# Side-chain replacements in a nanobody against FliW

The target is the flagellar assembly factor FliW from Clostridia, possibly represented here by a single domain. Its binding site is a hydrophobic patch, largely on β-strands, bordered by loops and acidic side chains. The binder is a 113-residue nanobody.

Target sequence: MKFNTRDFGTLELPEEEILIFKQPLFGFEQYRRFALIHNADIGDGMVWLQSVDEPSLCFVLLDPDGLPGSFSPKLPDRVTELLGEGEYFCWVLCTIPENVRKATVNLKSPVLVNPQNASAAQIMLEQDYPVRFPLSREEATPC

Starting nanobody: DVQLVESGGGLVQPGGSLRLSCAASESISDIIFMAWYRQGPGEQRELVAVITNRGRALYADSVKGRFTISRDNAKNMVYLLMSNLRPEDTAVYYCNRANRGPWGQGTQVTVSS

Predicted starting complex, target first:
């Protein structure tokens, strides 16, 4: 599959690598097809969630294991109905304003991926995690 | 497209260990998911393990605690270390960057007494 992106030019990925969101990102319900992109020029710690349908629609994901403090999500039972059985990879959405020192991550509503079927969802946790958890700083390399 | 070549299979006794290798023709550092699949006689191909570019791994329940997937992005290699092998692990093992793509020839693992 070939698709255009604002930030990465024209990309070509196997259709099997395209994620299908069973529960879409909040506020972006019409966009269900996304690619996960890593680009060493932009930083090892970042994964980009790029819409294949809208070139300008792209999100930054971070692995929550690198965050200070404890993040131990308990997934709601409905996740299995949406994504199938098994374990899932978990990322958190990052908001990076012009002042990168004010970057935050959404610990309340992580993005889950089932690699067995390329399904994804943004899930609101029942735990009381913050929607805007501040990062102390954004680094170019993973920690 | 990246070409993947599996190797390291063979005949092993139950309880034995084996390390599979997957050599990629191009850089894998920007490929988010690398995986091992297997297909036993008369069975459908199943996911065994998957690893992200940052080293996070998930395993099928049937192999948890016995198998370890790893990747060396600098060498463009993916590995599957199999320990405590059982007869039901007998299969052709395939390396792939996605859940469904062009499949290589794979590498045969036979666990027999």
């Amino acid at each position: 599959m070939k698709f255009n992106t604002r930030d990465f030019g024209t990309l070509e990925l196997p259709e099997e690598e395209i994620l299908i969101f069973k529960q879409p990102l909040f506020g972006f319900e019409q966009y269900r097809r996304f690619a996960l992109i890593h680009n060493a020029d932009i930083g090892d710690g970042m994964v980009w969630l790029q819409s294949v349908d809208e070139p300008s629609l792209c999100f930054v994901l971070l692995d929550p294991d690198g965050l200070p403090g404890s993040f131990s999500p308990k997934l709601p039972d409905r996740v299995t109905e949406l994504l199938g059985e098994g374990e899932y990879f978990c990322w958190v959405l990052c908001t990076i304003p012009e002042n990168v020192r004010k970057a935050t991550v959404n610990l309340k509503s992580p993005v889950l991926v089932n690699p067995q079927n390329a399904s994804a969802a943004q899930i609101m946790l029942e735990q009381d995690y913050p929607v805007r958890f501040p990062l102390s700083r954004e680094e170019a390399t993973p920690c | 497209d990246v070409q993947l070549v599996e190797s390291g299979g063979g005949l092993v006794q139950p309880g034995g260990s084996l390390r599979l290798s997957c050599a990629a023709s191009e850089s894998i550092s920007d490929i988010i998911f690398m995986a091992w699949y297997r297909q036993g006689p008369g069975e459908q191909r199943e996911l065994v393990a998957v690893i992200t570019n940052r080293g996070r791994a998930l395993y099928a329940d049937s192999v948890k605690g016995r198998f370890t997937i790893s990747r060396d992005n600098a060498k463009n290699m993916v590995y599957l270390l199999m320990s405590n092998l059982r007869p039901e692990d007998t299969a052709v093992y395939y390396c792939n960057r996605a859940n469904r793509g062009p499949w290589g020839q794979g590498t045969q693992v036979t666990v027999s007494s």

Numbering is sequential along each chain, without an antibody scheme. All structures and effects below are computed, and none is measured in a laboratory.

Initially, the nanobody's first binding loop (CDR1) places Ile32 and Phe33 on the patch, which includes target Leu36, Val47, Phe89 and Trp91. CDR2 surrounds target Phe89 and reaches Asp63 and Asp65, while CDR3 lies near target Glu17 and Gln116. Replacements always refer to the nanobody, and each candidate is built from, and compared with, the best design so far.

## p.Ala98Met

The predicted affinity of the p.Ala98Met variant increases. In CDR3, alanine only grazes target Glu16 and Glu17, whereas methionine reaches Pro115 and Ala118. Its flexible, nonpolar chain probably covers surface that alanine leaves unused. Met98 is carried forward.

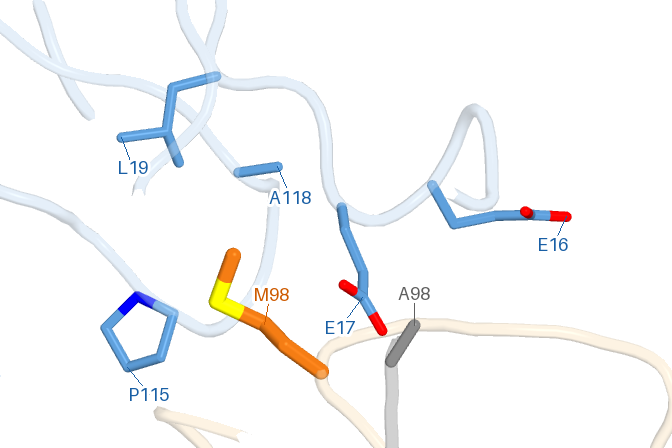
The p.Ala98Met replacement near target Pro115 and Ala118, with the old side chain gray, the new one orange and target residues blue. Dashes in these pictures mark polar contacts in a single prediction; only those that persist from model to model count as bonds in the text.

## p.Asn99Met

Given p.Asn99Met, predicted binding drops sharply. Asn99 of CDR3 lightly touches target Glu16 and Gln116. The new methionine settles on Pro115 and Ala118, while the nanobody's Met98 loses Ala118, suggesting that the two compete for one surface. Asn99 stays.

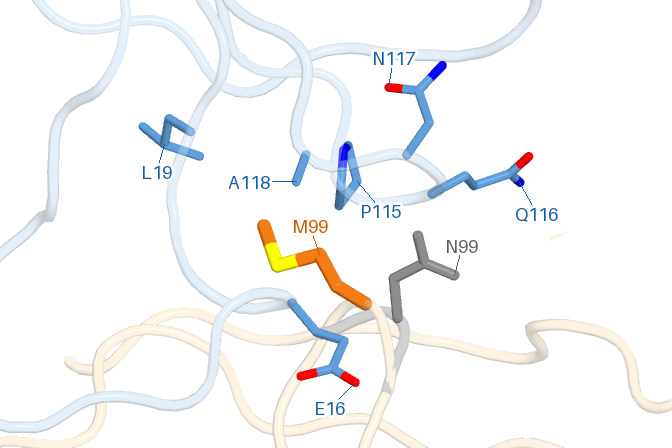
The p.Asn99Met replacement with target Pro115, Gln116 and Ala118.

## p.Asp30Tyr, p.Arg56Ala and p.Met98Trp

If the nanobody takes on p.Asp30Tyr, p.Arg56Ala and p.Met98Trp, its engagement is predicted to be impaired. Tyr30 in CDR1 gains contact with target Ala40 but forfeits a hydrogen bond to His38. Trp98 adds target Leu19 and a hydrogen bond to the Pro115 backbone. Ala56 in CDR2 still touches target Phe89 but cannot form arginine's salt bridges with Asp63 and Asp65. These losses may outweigh the added packing, and the candidate is set aside.

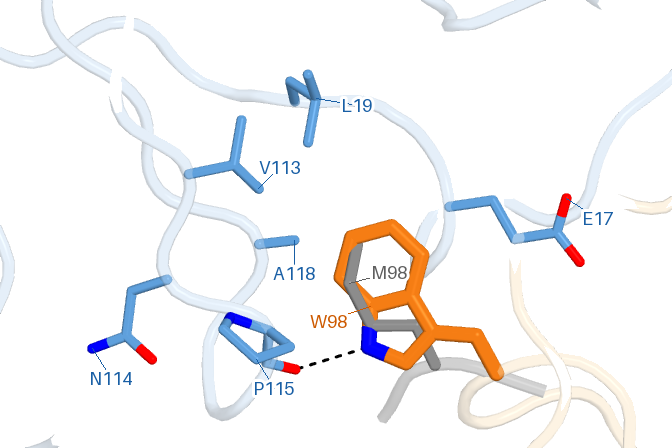
The p.Met98Trp replacement among target Leu19, Pro115 and Ala118.

## p.Phe33Leu and p.Arg97Ser

With p.Phe33Leu and p.Arg97Ser, predicted recognition is far poorer, and no reliable bound arrangement emerges. Phe33 had rested on target Leu36, Phe89 and Trp91, and Arg97 of CDR3 had paired with Glu17. Losing the ring, the charge or both could be responsible. Neither replacement is kept.

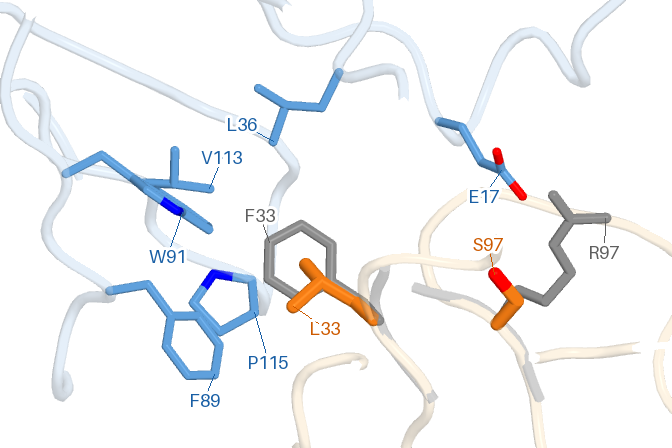
The p.Phe33Leu and p.Arg97Ser replacements, overlaid on the earlier pose, with target Glu17, Phe89 and Trp91.

## p.Asp30Tyr and p.Ile32Leu

The computed effect of p.Asp30Tyr with p.Ile32Leu is strongly unfavorable for binding, and the nanobody's placement becomes uncertain. Asp30 had hydrogen-bonded to target His38, and Ile32 had nestled against Leu36, Ile37, His38 and Val47. Leucine branches differently and may fit poorly, but the tyrosine could also be responsible. Both are discarded.

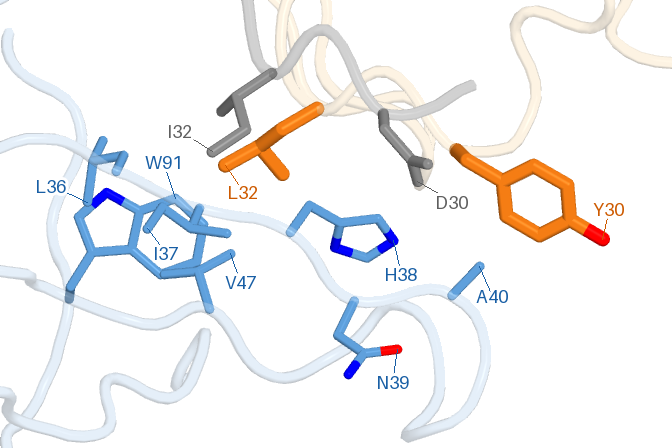
The p.Asp30Tyr and p.Ile32Leu replacements near target Leu36, His38 and Val47.

## p.Asp30Tyr, p.Phe33Glu and p.Thr52Leu

Together, p.Asp30Tyr, p.Phe33Glu and p.Thr52Leu yield a much looser predicted binder, with no dependable model of the complex. Glutamate brings charge to Phe33's hydrophobic seat, which is plausibly costly. However, the candidate also enlarges CDR2's Thr52 beside target Phe89 and removes Asp30, so the cause is unresolved. None is retained.

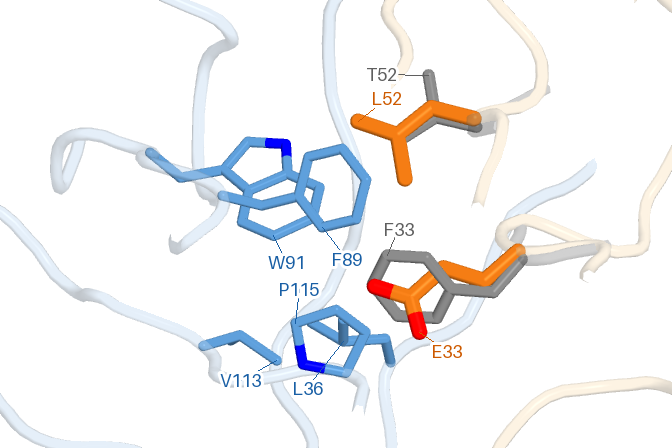
The p.Phe33Glu and p.Thr52Leu replacements, overlaid on the earlier pose, with target Phe89 and Trp91.

## p.Ser29Pro and p.Asn99Asp

The predicted affinity of the p.Ser29Pro and p.Asn99Asp variant decreases greatly, and its position is unreliable. Ser29 of CDR1 only brushes target His38, and Asn99 brushes Glu16 and Gln116, so lost contacts explain little. Proline may distort the loop, or aspartate may repel nearby target glutamates. Both are rejected.

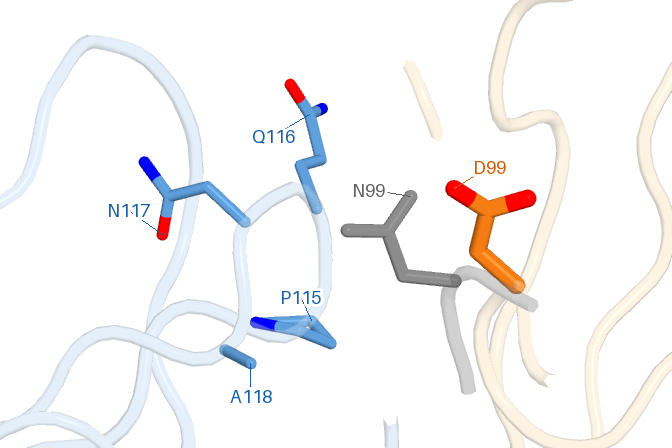
The p.Asn99Asp replacement, overlaid on the earlier pose, beside target Gln116.

## p.Asn53Phe and p.Leu58Gly

Given p.Asn53Phe and p.Leu58Gly, both in CDR2, predicted binding rises. Asn53 scarcely meets target His38, whereas phenylalanine lies against His38, Gly45 and Val47. Gly58 gives up most of leucine's contact with target Glu87, Tyr88, Phe89 and Pro115.

CDR1 adjusts too. Asp30 switches its hydrogen bond from target His38 to the Ala40 backbone, Ile32 exchanges Ile37 for Trp91, and Phe33 exchanges Leu36 for Val113. The new ring and the vacated space may together allow better seating. Both replacements are carried forward.

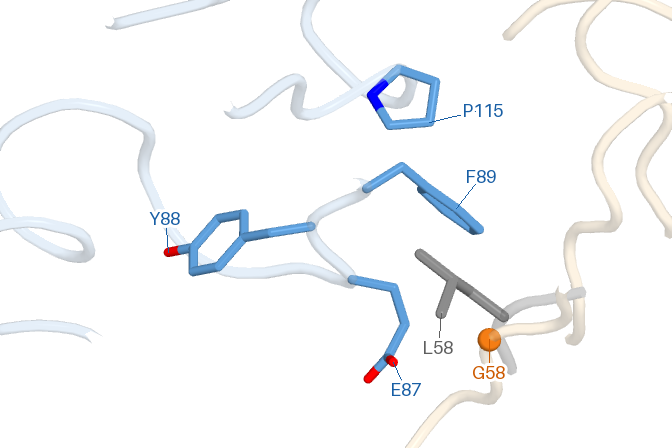
The p.Leu58Gly replacement beside target Glu87, Phe89 and Pro115.

## p.Phe53Asn and p.Arg56Asn

If the nanobody takes on p.Phe53Asn and p.Arg56Asn, its engagement is predicted to be severely impaired, with no trustworthy bound model. The pair removes the ring on target His38 and Val47 and the charge facing Asp63 and Asp65. Earlier designs accommodate Asn53, which casts suspicion on losing Arg56, although those designs also have Leu58. Phe53 and Arg56 stay.

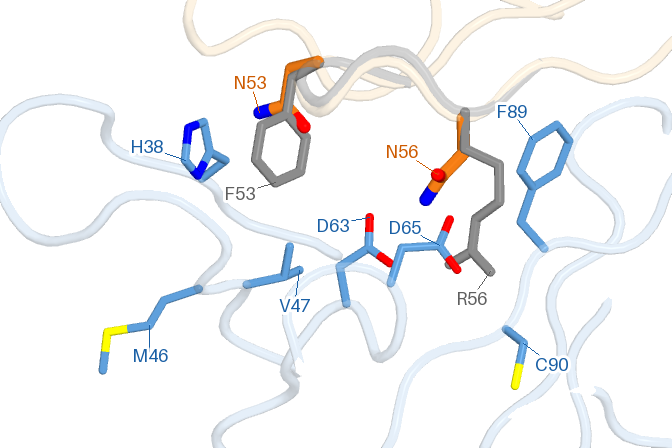
The p.Phe53Asn and p.Arg56Asn replacements, overlaid on the earlier pose, with target His38, Asp63 and Asp65.

## p.Phe53Met and p.Arg97Tyr

In the p.Phe53Met and p.Arg97Tyr variant, predicted recognition is much poorer, and the docking is uncertain. Methionine lacks Phe53's flat face against target His38, and tyrosine cannot reproduce Arg97's salt bridge with Glu17. Either loss could matter, and neither replacement is kept.

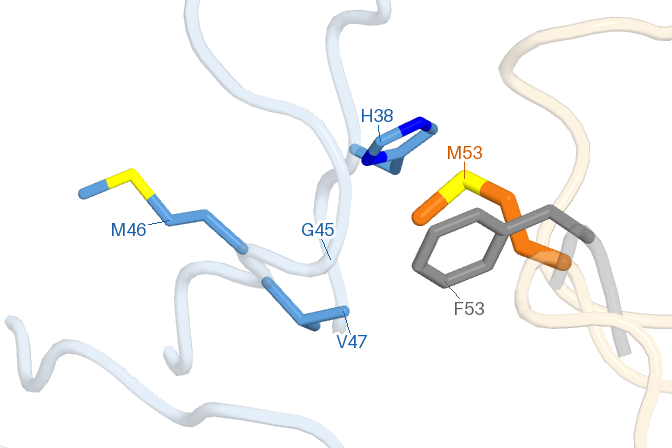
The p.Phe53Met replacement, overlaid on the earlier pose, near target His38 and Val47.

## p.Asp30Arg and p.Gly58Val

The computed effect of p.Asp30Arg with p.Gly58Val is markedly unfavorable for binding. Arg30 touches target Asn39 but loses aspartate's contacts with His38 and Ala40. Val58 fills space against target Glu87, Phe89 and Pro115. Meanwhile, the nanobody's Ile32 and Phe33 both leave Trp91, and Phe33 trades Val113 for Leu36. Peripheral gains seem to come at the expense of central packing, and the candidate is dropped.

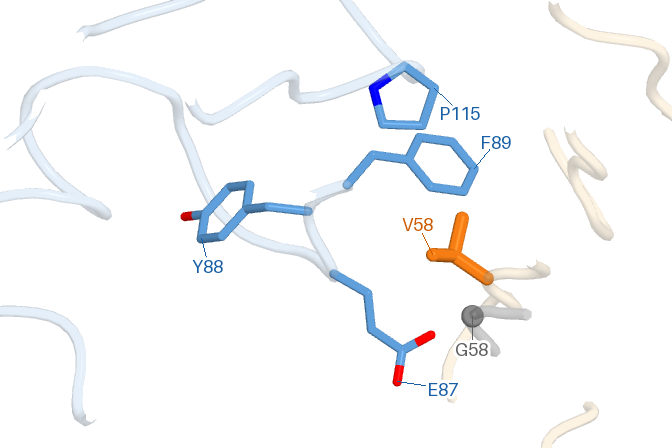
The p.Gly58Val replacement with target Glu87, Phe89 and Pro115.

## p.Arg56Ile and p.Ala57Met

Applying p.Arg56Ile and p.Ala57Met yields a far looser predicted binder that cannot be placed reliably. Isoleucine can supply neither Arg56's salt bridges nor its hydrogen bond to the target Cys90 backbone. Methionine adds bulk in CDR2 where alanine just reaches target Phe89. The lost charge is a plausible, unisolated cause, and both replacements are discarded.

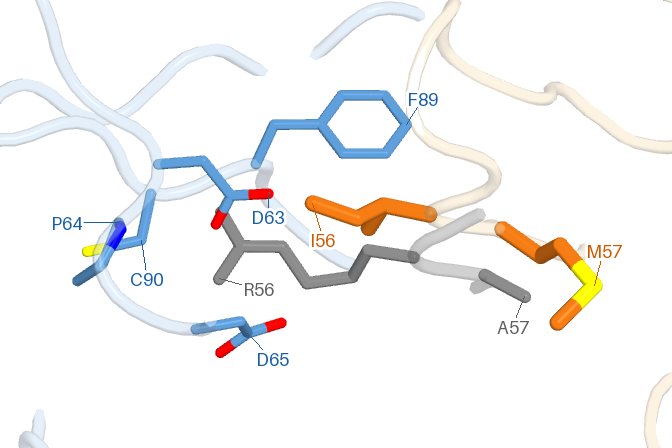
The p.Arg56Ile and p.Ala57Met replacements near target Asp63, Asp65 and Phe89.

## p.Ile32Val, p.Arg100Lys and p.Gly101Thr

The predicted affinity of the p.Ile32Val, p.Arg100Lys and p.Gly101Thr variant increases. Val32 keeps target Leu36 and Trp91 while releasing His38 and Val47. In CDR3, Lys100 rests on target Pro14, whereas arginine had rested on Glu16. Thr101 hydrogen-bonds to Glu16 through both backbone and side chain, where glycine had no stable contact. The nanobody's Arg97 also gains packing on Pro14 and Glu17. A better-anchored CDR3 may explain the gain, but no replacement is tested alone. All three are carried forward.

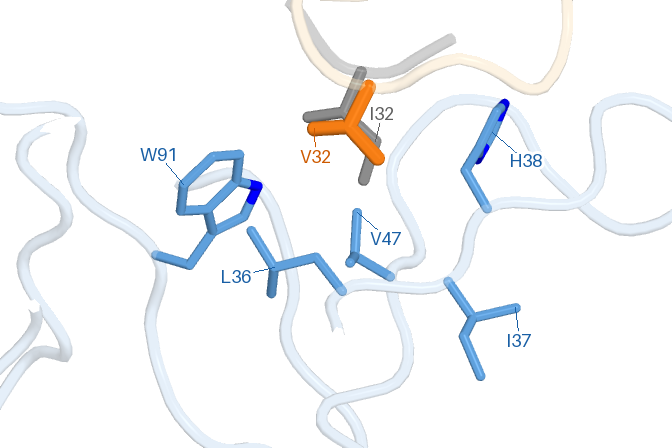
The p.Ile32Val replacement among target Leu36, His38, Val47 and Trp91.

## p.Phe33Leu, p.Arg54Phe and p.Arg56His

Given p.Phe33Leu, p.Arg54Phe and p.Arg56His, predicted binding drops steeply, leaving no credible bound arrangement. Phe33 had covered target Phe89, Trp91, Val113 and Pro115. In CDR2, Arg54 had paired with target Asp63, and Arg56 with Asp63 and Asp65. The candidate shrinks a central side chain and largely removes two positive charges, so the causes cannot be separated. It is set aside.

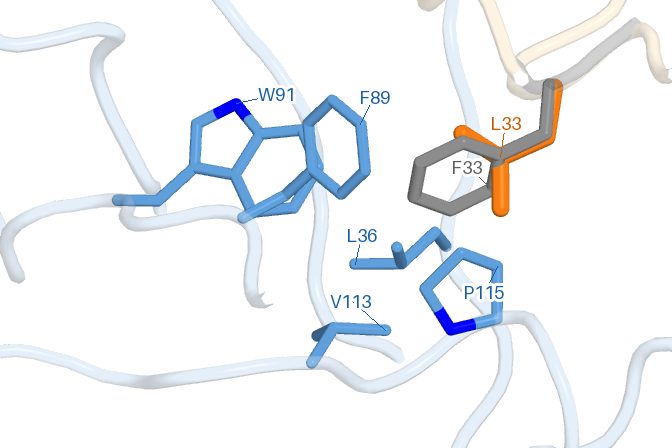
The p.Phe33Leu replacement, overlaid on the earlier pose, with target Phe89, Trp91 and Val113.

## p.Tyr59Asp

If the nanobody takes on p.Tyr59Asp, its engagement is predicted to be impaired. Tyr59 of CDR2 only skims target Glu87, but aspartate puts a like charge beside it. Repulsion may shift the nanobody, since Asp30 and Asn99 lose their hydrogen bonds to the target backbone and Arg97 loses packing on Glu17. Tyr59 stays.

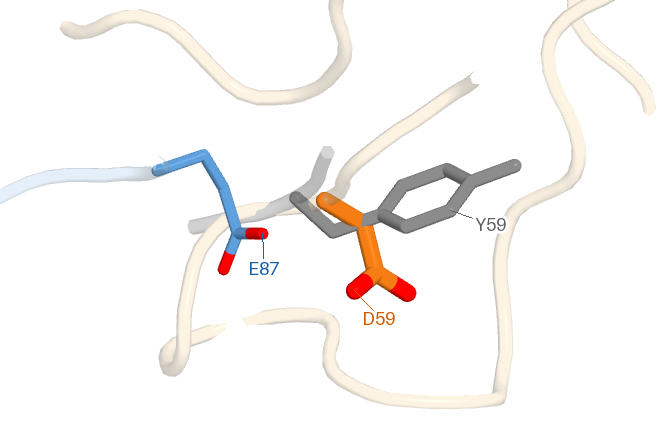
The p.Tyr59Asp replacement beside target Glu87.

## p.Asp30Asn, p.Phe53Tyr and p.Met98Phe

With p.Asp30Asn, p.Phe53Tyr and p.Met98Phe, predicted recognition is poorer. Asn30 preserves aspartate's contacts, Tyr53 adds a hydrogen bond to target Trp91, and Phe98 adds contact with Glu16. However, the nanobody's Asn99 and Thr101 each lose a hydrogen bond, and Arg97 loses packing on Glu17. The rigid ring at position 98 may displace its CDR3 neighbors, though this is not tested alone. None is retained.

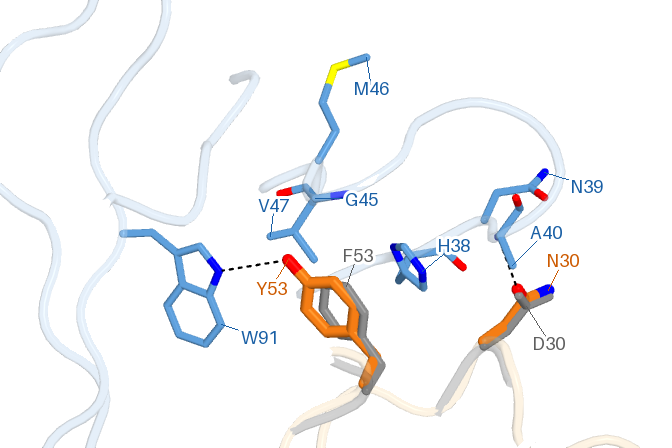
The p.Asp30Asn and p.Phe53Tyr replacements near target His38, Ala40 and Trp91.

## p.Arg54Ser

The computed effect of p.Arg54Ser is roughly neutral for binding. Serine gives up arginine's salt bridge with target Asp63 and hydrogen bond to the Asp44 backbone. The nanobody's Arg56 loses its bridge to Asp65 but gains contact with Trp91, which may compensate. Arg54 thus appears dispensable, although without a gain the best design so far stands.

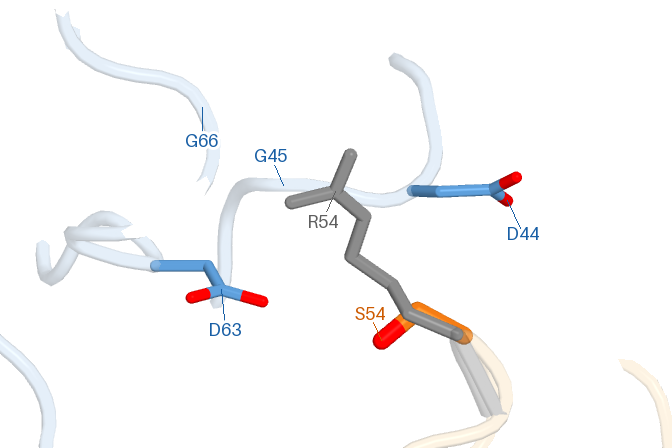
The p.Arg54Ser replacement near target Asp44, Gly45 and Asp63.

## What FliW asks of a binder

The best design overall combines p.Ile32Val, p.Asn53Phe, p.Leu58Gly, p.Ala98Met, p.Arg100Lys and p.Gly101Thr. Its interface is modelled with confidence, and its predicted binding is far better than that of the starting nanobody.

Final nanobody: DVQLVESGGGLVQPGGSLRLSCAASESISDIVFMAWYRQGPGEQRELVAVITFRGRAGYADSVKGRFTISRDNAKNMVYLLMSNLRPEDTAVYYCNRMNKTPWGQGTQVTVSS

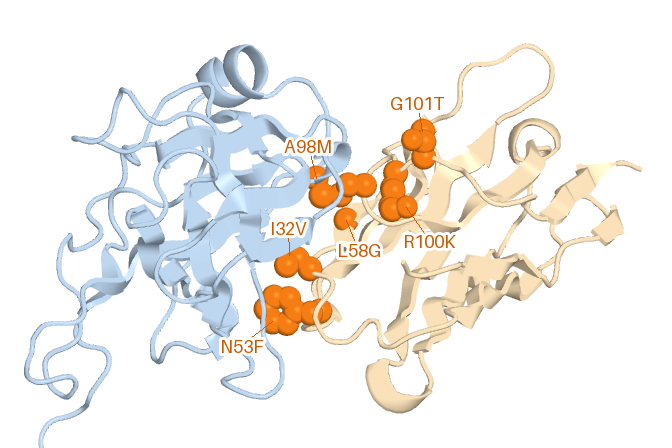
The final complex, with the target pale blue, the nanobody pale orange and side chains that differ from the start as orange spheres.

The predictions favor a hydrophobic center, with nanobody Val32 and Phe33 against target Trp91 and its neighbors, and Phe53 against His38 and Val47. Flexible Met98 on target Pro115 and Ala118 is the only gain traced to a single replacement.

Around this center, they favor positive charge at nanobody positions 56 and 97, facing target Asp63, Asp65 and Glu17. Hydrogen bonds from Asp30, Asn99 and Thr101 secure the edges, and glycine leaves room at position 58. Evidence for most of these preferences comes from combined replacements.

The predictions disfavor an acidic residue at position 59, beside target Glu87, and a second methionine at position 99. Every candidate that replaces Phe33, Arg56 or Arg97 also fares worse, though always alongside other changes. An added contact is best judged by whether the rest of the interface holds its place.